Engineer: The target is an HTH hxlR-type domain-containing protein, with this sequence: MAALDLFGRRWSLRVVWELHEGALGFRALRRCCGDMSSSVLRQRLVELNEARLVHQTPEGHYALTTLGRQAHTALRPLVDWSATWANELAEHSSEHPSEHSSDHGAAAADAPDIP

The starting minibinder is: SSLSKKIMEMLLNISLDILDIHGSQIRKKKKRGELTEQDIKTLANLYAIFLSIYAAAPNPSKEYLKEAKRIAERALDEKEMEEFKRYVEEFFAQ

Computed backbone of the complex, before any changes:
């Protein structure tokens, strides 16, 4: 299983991030992740275990392996950079070509309002 | 086209996970009294990136949009949500 395919599945990154904070039982982990169904969480945990990133402790909790912590360390700069990049795009969206092209002004009205 | 759809769905999933991670960080900062306006702006800009991916995806499930909305609503109170909405609108006003 390629790493991009694994982390391209919804909840894979989210589970790794939550378990980085500490080992959690199944119900506690599901609560931390909000609306994830039990079947999806079970599937993600199986996939992460098969990838050797997550294991169960003797207490039956889920925890990152050494390899799982290395994966978190390797991915954290990308996750942090995504926020930096999003902020830079917001600050510099008025670059010369885009700013003077009025067709993008109409596209800005496409954004849905938050409820 | 099949490959293109798969790649766009992967990007949506990654974007939602990153949004979710940042929403969780906001909740923790709020408990410690450490939340800043910049934290709200960052979440809004990540949400706007998600919306951009969503708009580009071929016939995406509306469940993606519902998930992103719930992430923001879990992280922010009513006043913070007003600031969030303003930043999202500003992102697209260019």
């Amino acid at each position: 299983m390629a790493a991009l395919d694994l982390f391209g599945r919804r909840w894979s990154l989210r589970v790794v991030w939550e378990l980085h904070e500490g080992a959690l039982g199944f119900r506690a982990l599901r609560r931390c992740c909000g609306d994830m169904s039990s079947s999806v969480l079970r599937q993600r945990l199986v996939e992460l275990n098969e990838a050797r990133l997550v294991h169960q402790t003797p207490e039956g909790h889920y925890a990152l392996t050494t390899l799982g912590r290395q994966a978190h360390t390797a991915l954290r700069p990308l996750v942090d950079w995504s926020a930096t990049w999003a902020n830079e795009l917001a600050e510099h969206s008025s670059e010369h070509p885009s700013e003077h092209s009025s067709d993008h002004g109409a596209a800005a009205a496409d954004a849905p309002d938050i409820p | 086209s099949s490959l293109s759809k798969k790649i766009m769905e992967m990007l949506l999933n990654i974007s939602l996970d990153i949004l979710d991670i940042h929403g969780s960080q906001i909740r923790k900062k709020k408990k410690r009294g450490e939340l800043t306006e910049q934290d709200i702006k960052t979440l809004a800009n990540l949400y706007a990136i998600f919306l951009s991916i969503y708009a580009a995806a071929p016939n995406p499930s509306k469940e993606y949009l519902k998930e992103a909305k719930r992430i923001a609503e879990r992280a922010l109170d009513e006043k913070e949500m007003e600031e969030f909405k303003r930043y999202v609108e500003e992102f697209f006003a260019q």

Analyst: Every structure and every change in binding here is computed, not measured.

Engineer: Would swapping the starting design for the p.Lys69Arg mutant improve our hit?

Analyst: No, it's predicted to be a lateral change. In binder helix 3, Lys69 rests against target Pro115, whereas arginine only grazes target Asp113. The positive charge is kept, and one peripheral contact replaces another. The starting sequence remains the working design.

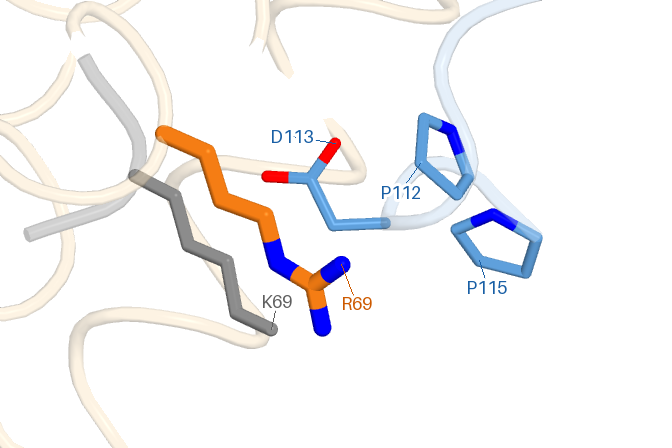
Close-up of p.Lys69Arg near target Pro112, Asp113 and Pro115, with the old side chain gray, the new one orange and target residues blue. Dashes in these pictures mark polar contacts in a single prediction; the text goes by what most predictions agree on, which may be fewer bonds.

Engineer: Is p.Lys85Arg a gain-of-affinity substitution?

Analyst: No, predicted affinity is about unchanged. In helix 4, either side chain lies against target Ile114 and Pro115 and hydrogen-bonds to the Pro115 backbone, so arginine seems simply to repeat lysine's job. Binder Arg74 adds a hydrogen bond to the target's Arg31 backbone, without evident benefit. Lys85 stays.

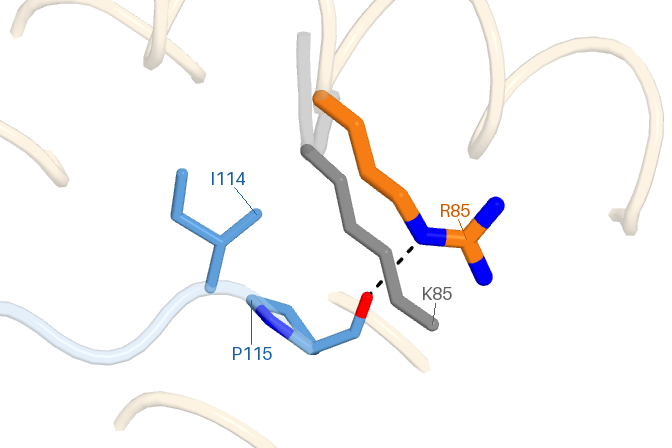
Close-up of p.Lys85Arg with target Ile114 and Pro115.

Engineer: How does p.Ala56Lys fare against the working design?

Analyst: It fares better in the prediction and becomes the working design. Neither alanine nor lysine at this helix 2 position holds a contact with the target. Elsewhere, binder Ile21 gains contact with target Val79, and binder His22 hydrogen-bonds to that residue's backbone, although binder Arg74 comes near the like-charged target Arg14. The benefit may be indirect, through the seating of helix 1.

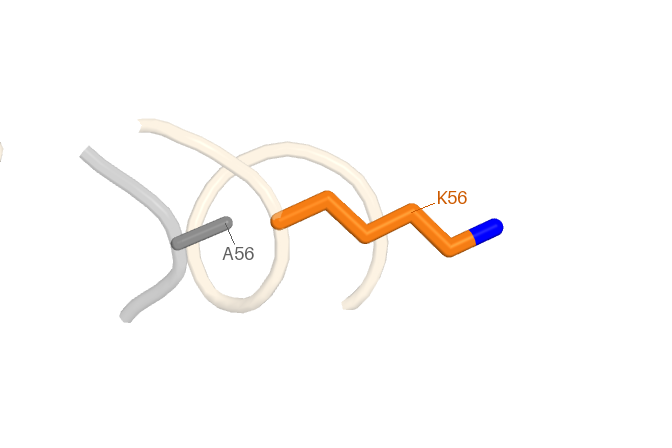
Close-up of p.Ala56Lys, with no target residue near enough to draw.

Engineer: Is p.Lys69Glu with p.Lys85Met affinity-enhancing, affinity-reducing or neutral?

Analyst: Neutral, as modelled, so neither is kept. In the working design these lysines no longer engage the target consistently, and neither do their replacements. That may be why reversing one charge and removing the other matters so little. Binder Thr42 gains contact with target Asn87, while binder Leu51 loses target Pro112 and binder Arg74 loses hydrogen bonds to the target backbone.

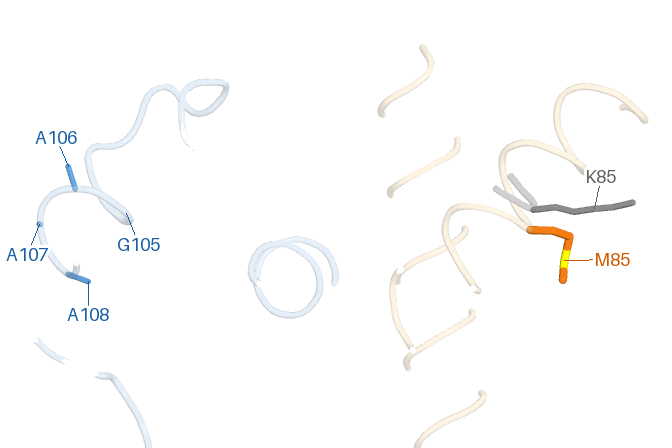
Close-up of p.Lys85Met with target Gly105, Ala106, Ala107 and Ala108.

Engineer: Would adopting p.Met10Gln with p.Ile49Val improve our hit?

Analyst: Yes, it's a predicted improvement, and both enter the working design. In helix 1, Met10 lies against target Leu4 and Gly8. Glutamine gives up Leu4, keeps Gly8 and donates a hydrogen bond to target Asp5, which methionine cannot do. In helix 2, the smaller valine preserves isoleucine's contact with target Ala86. The hydrogen bond is a plausible contributor, but the two substitutions arrive together, so neither can take the credit.

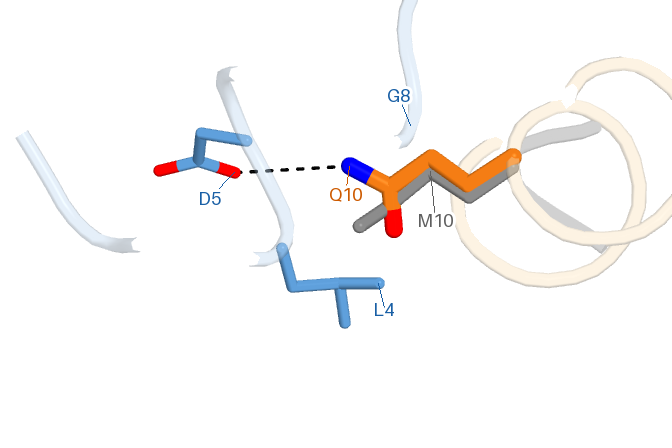
Close-up of p.Met10Gln with target Leu4, Asp5 and Gly8.

Engineer: Does p.His22Asn gain affinity?

Analyst: No, computed affinity holds about level, and His22 stays. The shorter asparagine in helix 1 loses histidine's hydrogen bond to the target's Val79 backbone, and binder Leu46 loses target Ser82. Meanwhile binder Asp17 gains a bond to the target's Arg14 backbone. The histidine's bond appears dispensable or readily offset.

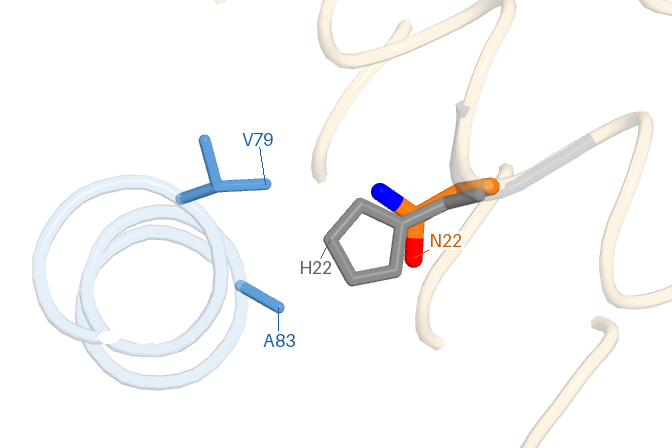
Close-up of p.His22Asn with target Val79 and Ala83.

Engineer: How does p.Asp17Met with p.Asn45Ser compare?

Analyst: It fares far worse in the prediction and is dropped. Asp17, in helix 1, forms a salt bridge with target Arg10 and hydrogen-bonds to the backbone of target Trp11, Ser12 and Leu13. Asn45, in helix 2, touches target Ala86 and Ala90 and hydrogen-bonds to Asn87. The mutant cannot be placed reliably on the target, so its contacts are unknown. Methionine lacks a carboxylate and serine has less reach, so either could contribute.

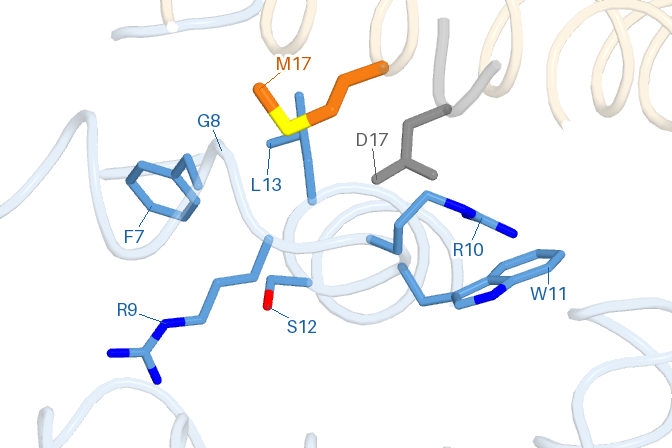
Close-up of p.Asp17Met with the target stretch from Phe7 to Leu13.

Engineer: How would you classify p.Lys6Arg?

Analyst: As neutral for predicted affinity. Lys6, early in helix 1, forms a salt bridge with target Asp5, while arginine finds no lasting partner despite having the same charge. Binder Gln94 picks up target Ser93. The salt bridge seems nonessential, though Lys6 is retained.

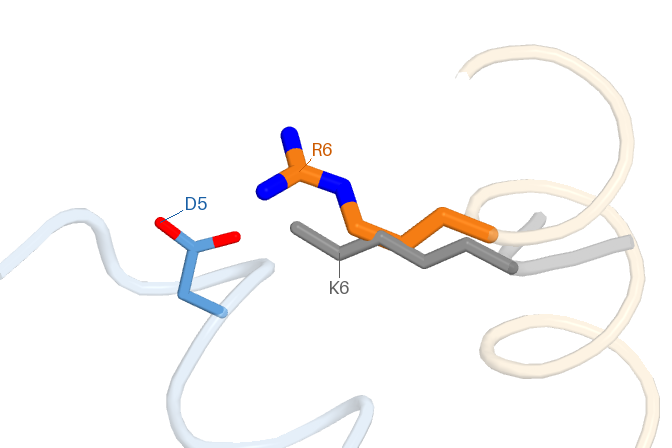
Close-up of p.Lys6Arg with target Asp5.

Engineer: Would switching to p.Gln10Arg be an improvement?

Analyst: No, the prediction is a lateral move, so Gln10 remains. Arginine keeps the contact with target Gly8 and turns the hydrogen bond to target Asp5 into a salt bridge. Either polar partner seems to satisfy that aspartate, with no evident reward for adding charge.

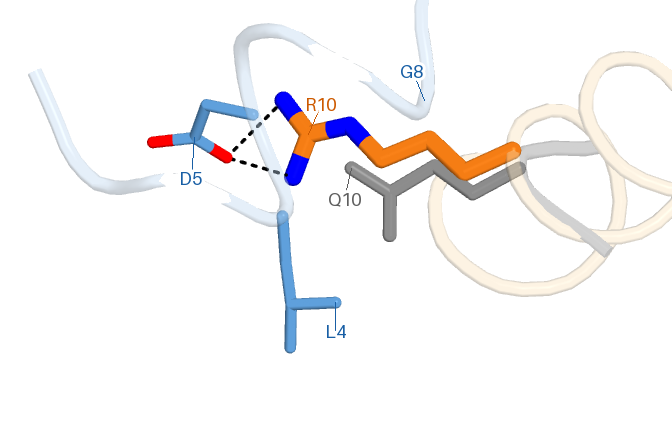
Close-up of p.Gln10Arg with target Leu4, Asp5 and Gly8.

Engineer: Is p.Gln10Ala with p.Ala55Tyr a gain-of-affinity pair?

Analyst: No, it reduces predicted affinity and is set aside. Alanine still touches target Gly8 but cannot hydrogen-bond to Asp5. Position 55, in helix 2, stays out of regular contact with the target as either residue. Binder Asp17 trades a backbone bond at target Ser12 for one at Arg14, and binder Ile21 loses its contact with that arginine. The missing Asp5 bond or the tyrosine's bulk could be responsible.

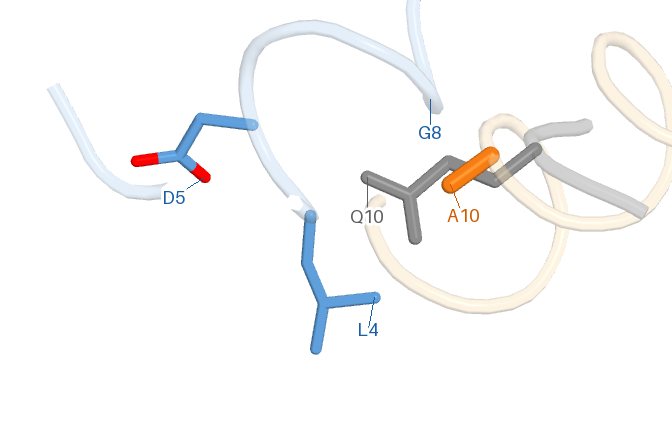
Close-up of p.Gln10Ala with target Leu4, Asp5 and Gly8.

Engineer: How does the mutant with p.Thr42Arg and p.Tyr47Val fare?

Analyst: It's predicted to fare worse, and neither is carried forward. Thr42, in helix 2, sits against target Ala83 and Asn87 and hydrogen-bonds to the latter. Arginine keeps only Ala83, perhaps being too long for that close pairing. Binder Ile21 also loses target Arg14. Position 47 has no persistent target contact either way, but shrinking the tyrosine could disturb the binder's own packing, so the cause is unresolved.

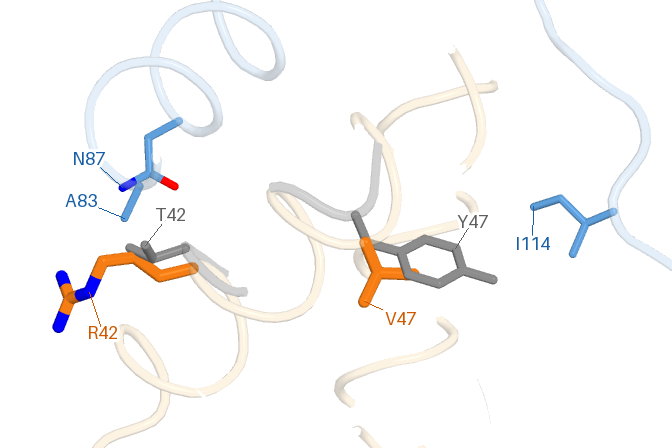
Close-up of p.Thr42Arg and p.Tyr47Val with target Ala83, Asn87 and Ile114.

Engineer: Is p.Asp17Gln enhancing, reducing or neutral?

Analyst: Affinity-reducing, by prediction, so Asp17 stays. Glutamine keeps the existing backbone hydrogen bonds and adds others to target Phe7, Arg9 and Arg14. Being uncharged, however, it loses the salt bridge to target Arg10. Binder Asp20 loses its bridge to that arginine too, and binder Ile21 loses target Arg14. This single substitution suggests that extra hydrogen bonds cannot replace a compact, negatively charged side chain here.

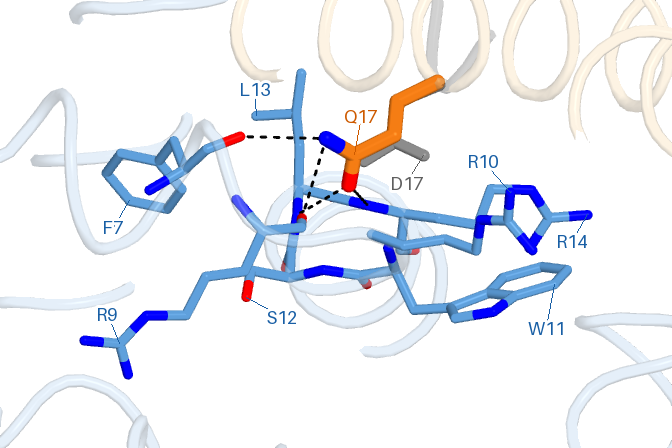
Close-up of p.Asp17Gln with target Phe7 and Arg9 through Arg14.

Engineer: Would replacing the working design with p.Phe92Leu improve our hit?

Analyst: No, it's a lateral change in the model and isn't adopted. Phe92, in helix 4, just brushes target Ala107, while leucine settles against Ala108. Binder Lys69 also meets target Asp113. The aromatic ring appears to offer nothing special near the target's tail.

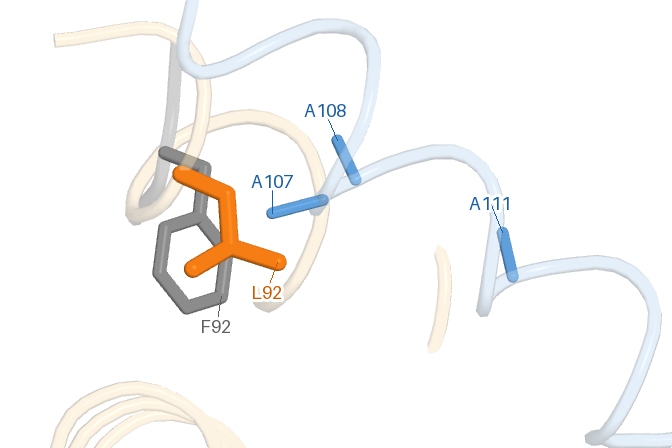
Close-up of p.Phe92Leu with target Ala107, Ala108 and Ala111.

Engineer: Does p.Gln10Met with p.Asp17Ala raise affinity?

Analyst: No, predicted affinity falls sharply, and both are discarded. Methionine touches target Leu4 instead of Asp5 and Gly8. Alanine keeps only target Leu13, losing the salt bridge and all of aspartate's backbone hydrogen bonds. Binder Asp20 loses its bridge to target Arg10, and binder Ile21 loses target Leu13 and Arg14. Given the glutamine result at position 17, I suspect the missing aspartate most, though methionine may add to the loss.

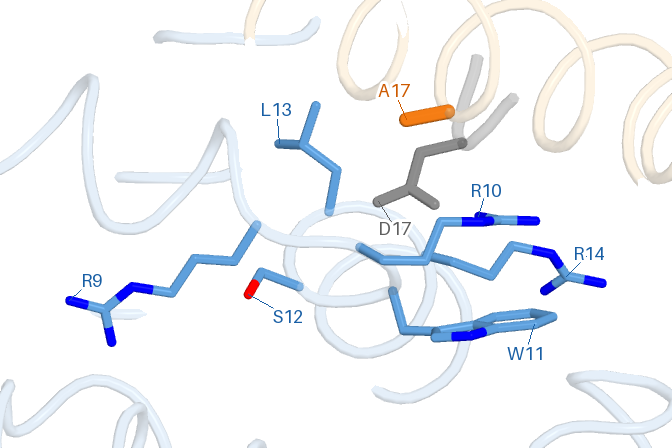
Close-up of p.Asp17Ala with target Arg9 through Arg14.

Engineer: How does p.Lys41Glu with p.Phe92Leu compare with the working design?

Analyst: It's expected to fare about equally, so nothing changes. Position 41, in helix 2, only skims target Asn87 with either charge, which probably explains its tolerance. Leu92 now meets target Pro115, as does binder Tyr47. Leucine's changing partners suggest that the target's tail has no fixed seat on the binder.

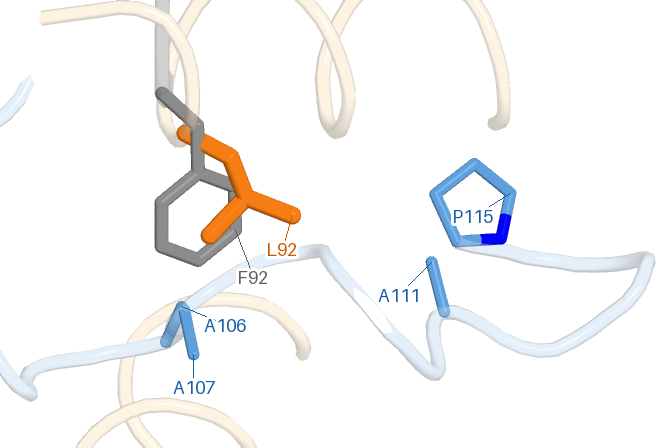
Close-up of p.Phe92Leu with target Ala106, Ala107, Ala111 and Pro115.

Engineer: Which class does p.Arg27Trp fall into?

Analyst: Neutral, according to the prediction, and Arg27 stays. This helix 1 arginine lies near target Arg14, a potentially repulsive pairing. Tryptophan removes the charge but establishes no contact of its own. The repulsion may simply be weak, as is common where water screens charges.

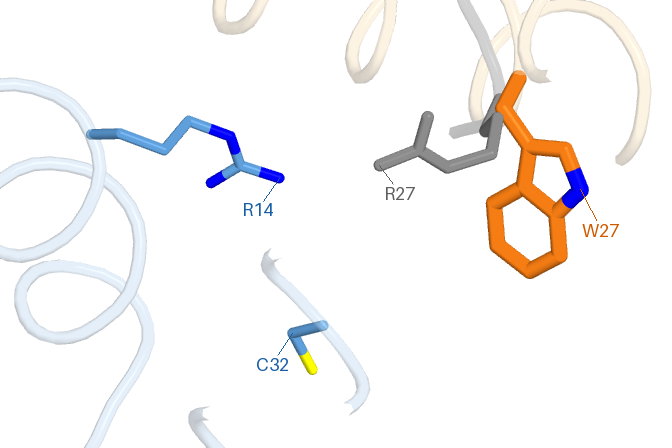
Close-up of p.Arg27Trp with target Arg14 and Cys32.

Engineer: Would moving to p.Asn45Gln with p.Phe84His improve our hit?

Analyst: No, it's a large predicted setback and goes no further. The longer glutamine still hydrogen-bonds to target Asn87 but loses Ala86 and Ala90. The binder shifts, with its Thr42 losing the bond to target Asn87 and its Leu46 leaving target Ala86. Position 84, in helix 4, doesn't engage the target as either residue. Extra length at 45 may unseat helix 2, although histidine could also act through the binder's fold.

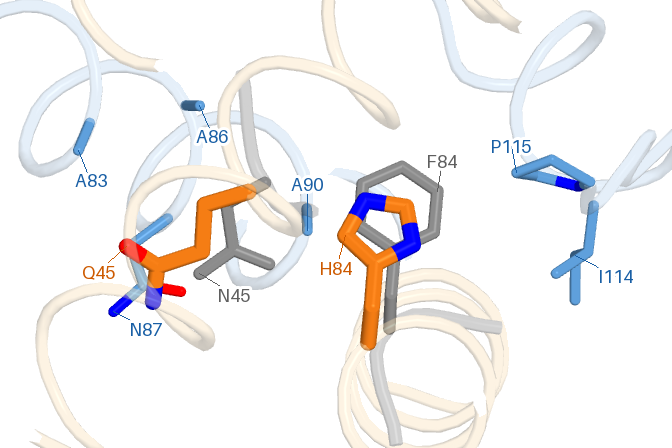
Close-up of p.Asn45Gln and p.Phe84His with target residues including Ala83, Ala86, Asn87 and Ala90.

Engineer: Is p.Phe84Asn with p.Phe91Asp a gain in affinity?

Analyst: No, modelled affinity is about the same, and neither is kept. Phe91, in helix 4, lies against target Leu89, Ala90 and Ser93, and its backbone hydrogen-bonds to Ser93. Aspartate gives all this up, and position 84 still has no target partner. The binder shifts, with its Asn45 gaining contact with target Asn87 and its Asp17 bonding to the target's Arg14 backbone. The contacts don't fully explain this tolerance. Accepting a polar residue at 84 does point toward Gln45 in the previous setback, without proving it.

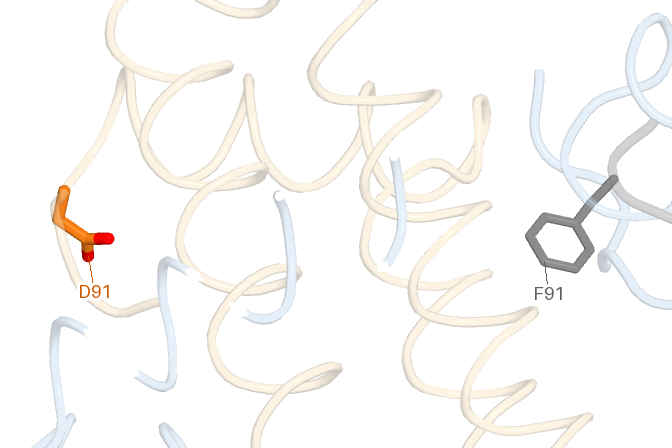
Close-up of p.Phe91Asp, with the old binder laid onto the new pose and no target residue near enough to draw.

Engineer: Which design comes out best overall?

Analyst: The one carrying p.Met10Gln, p.Ile49Val and p.Ala56Lys. It's predicted to bind far better than the start, with a confidently modelled interface. Its sequence is: SSLSKKIMEQLLNISLDILDIHGSQIRKKKKRGELTEQDIKTLANLYAVFLSIYAKAPNPSKEYLKEAKRIAERALDEKEMEEFKRYVEEFFAQ

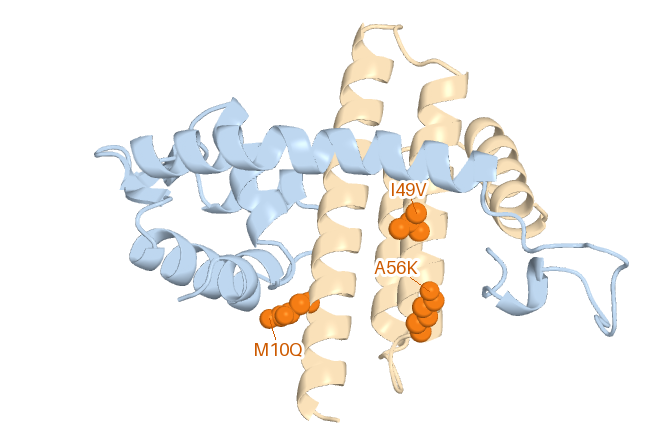
The whole final complex, with the target pale blue, the binder pale orange and side chains that differ from the start as orange spheres.

Engineer: What does this target want from a binder?

Analyst: The predictions favor an interface carried by helices 1 and 2. The clearest preference is binder Asp17, a short acid that pairs with target Arg10 and bonds to the backbone from Trp11 to Leu13. Binder Asp20 and Glu67 add salt bridges in this arginine-rich patch, while binder Ile18 and Ile21 supply hydrophobic contact around target Val79. At binder position 10, glutamine or arginine serves as a polar partner for target Asp5.

In helix 2, they favor compact polar residues, Thr42 and Asn45, facing target Asn87, with aliphatic Leu46 and Val49 against target Ala86, though that evidence comes from paired substitutions or contacts alone. Lys56 helps, apparently indirectly.

They argue against removing the charge at binder position 17 and, less firmly, against lengthening 42 or 45 or making 10 nonpolar. Reworking contacts with the target's tail brings no predicted gain.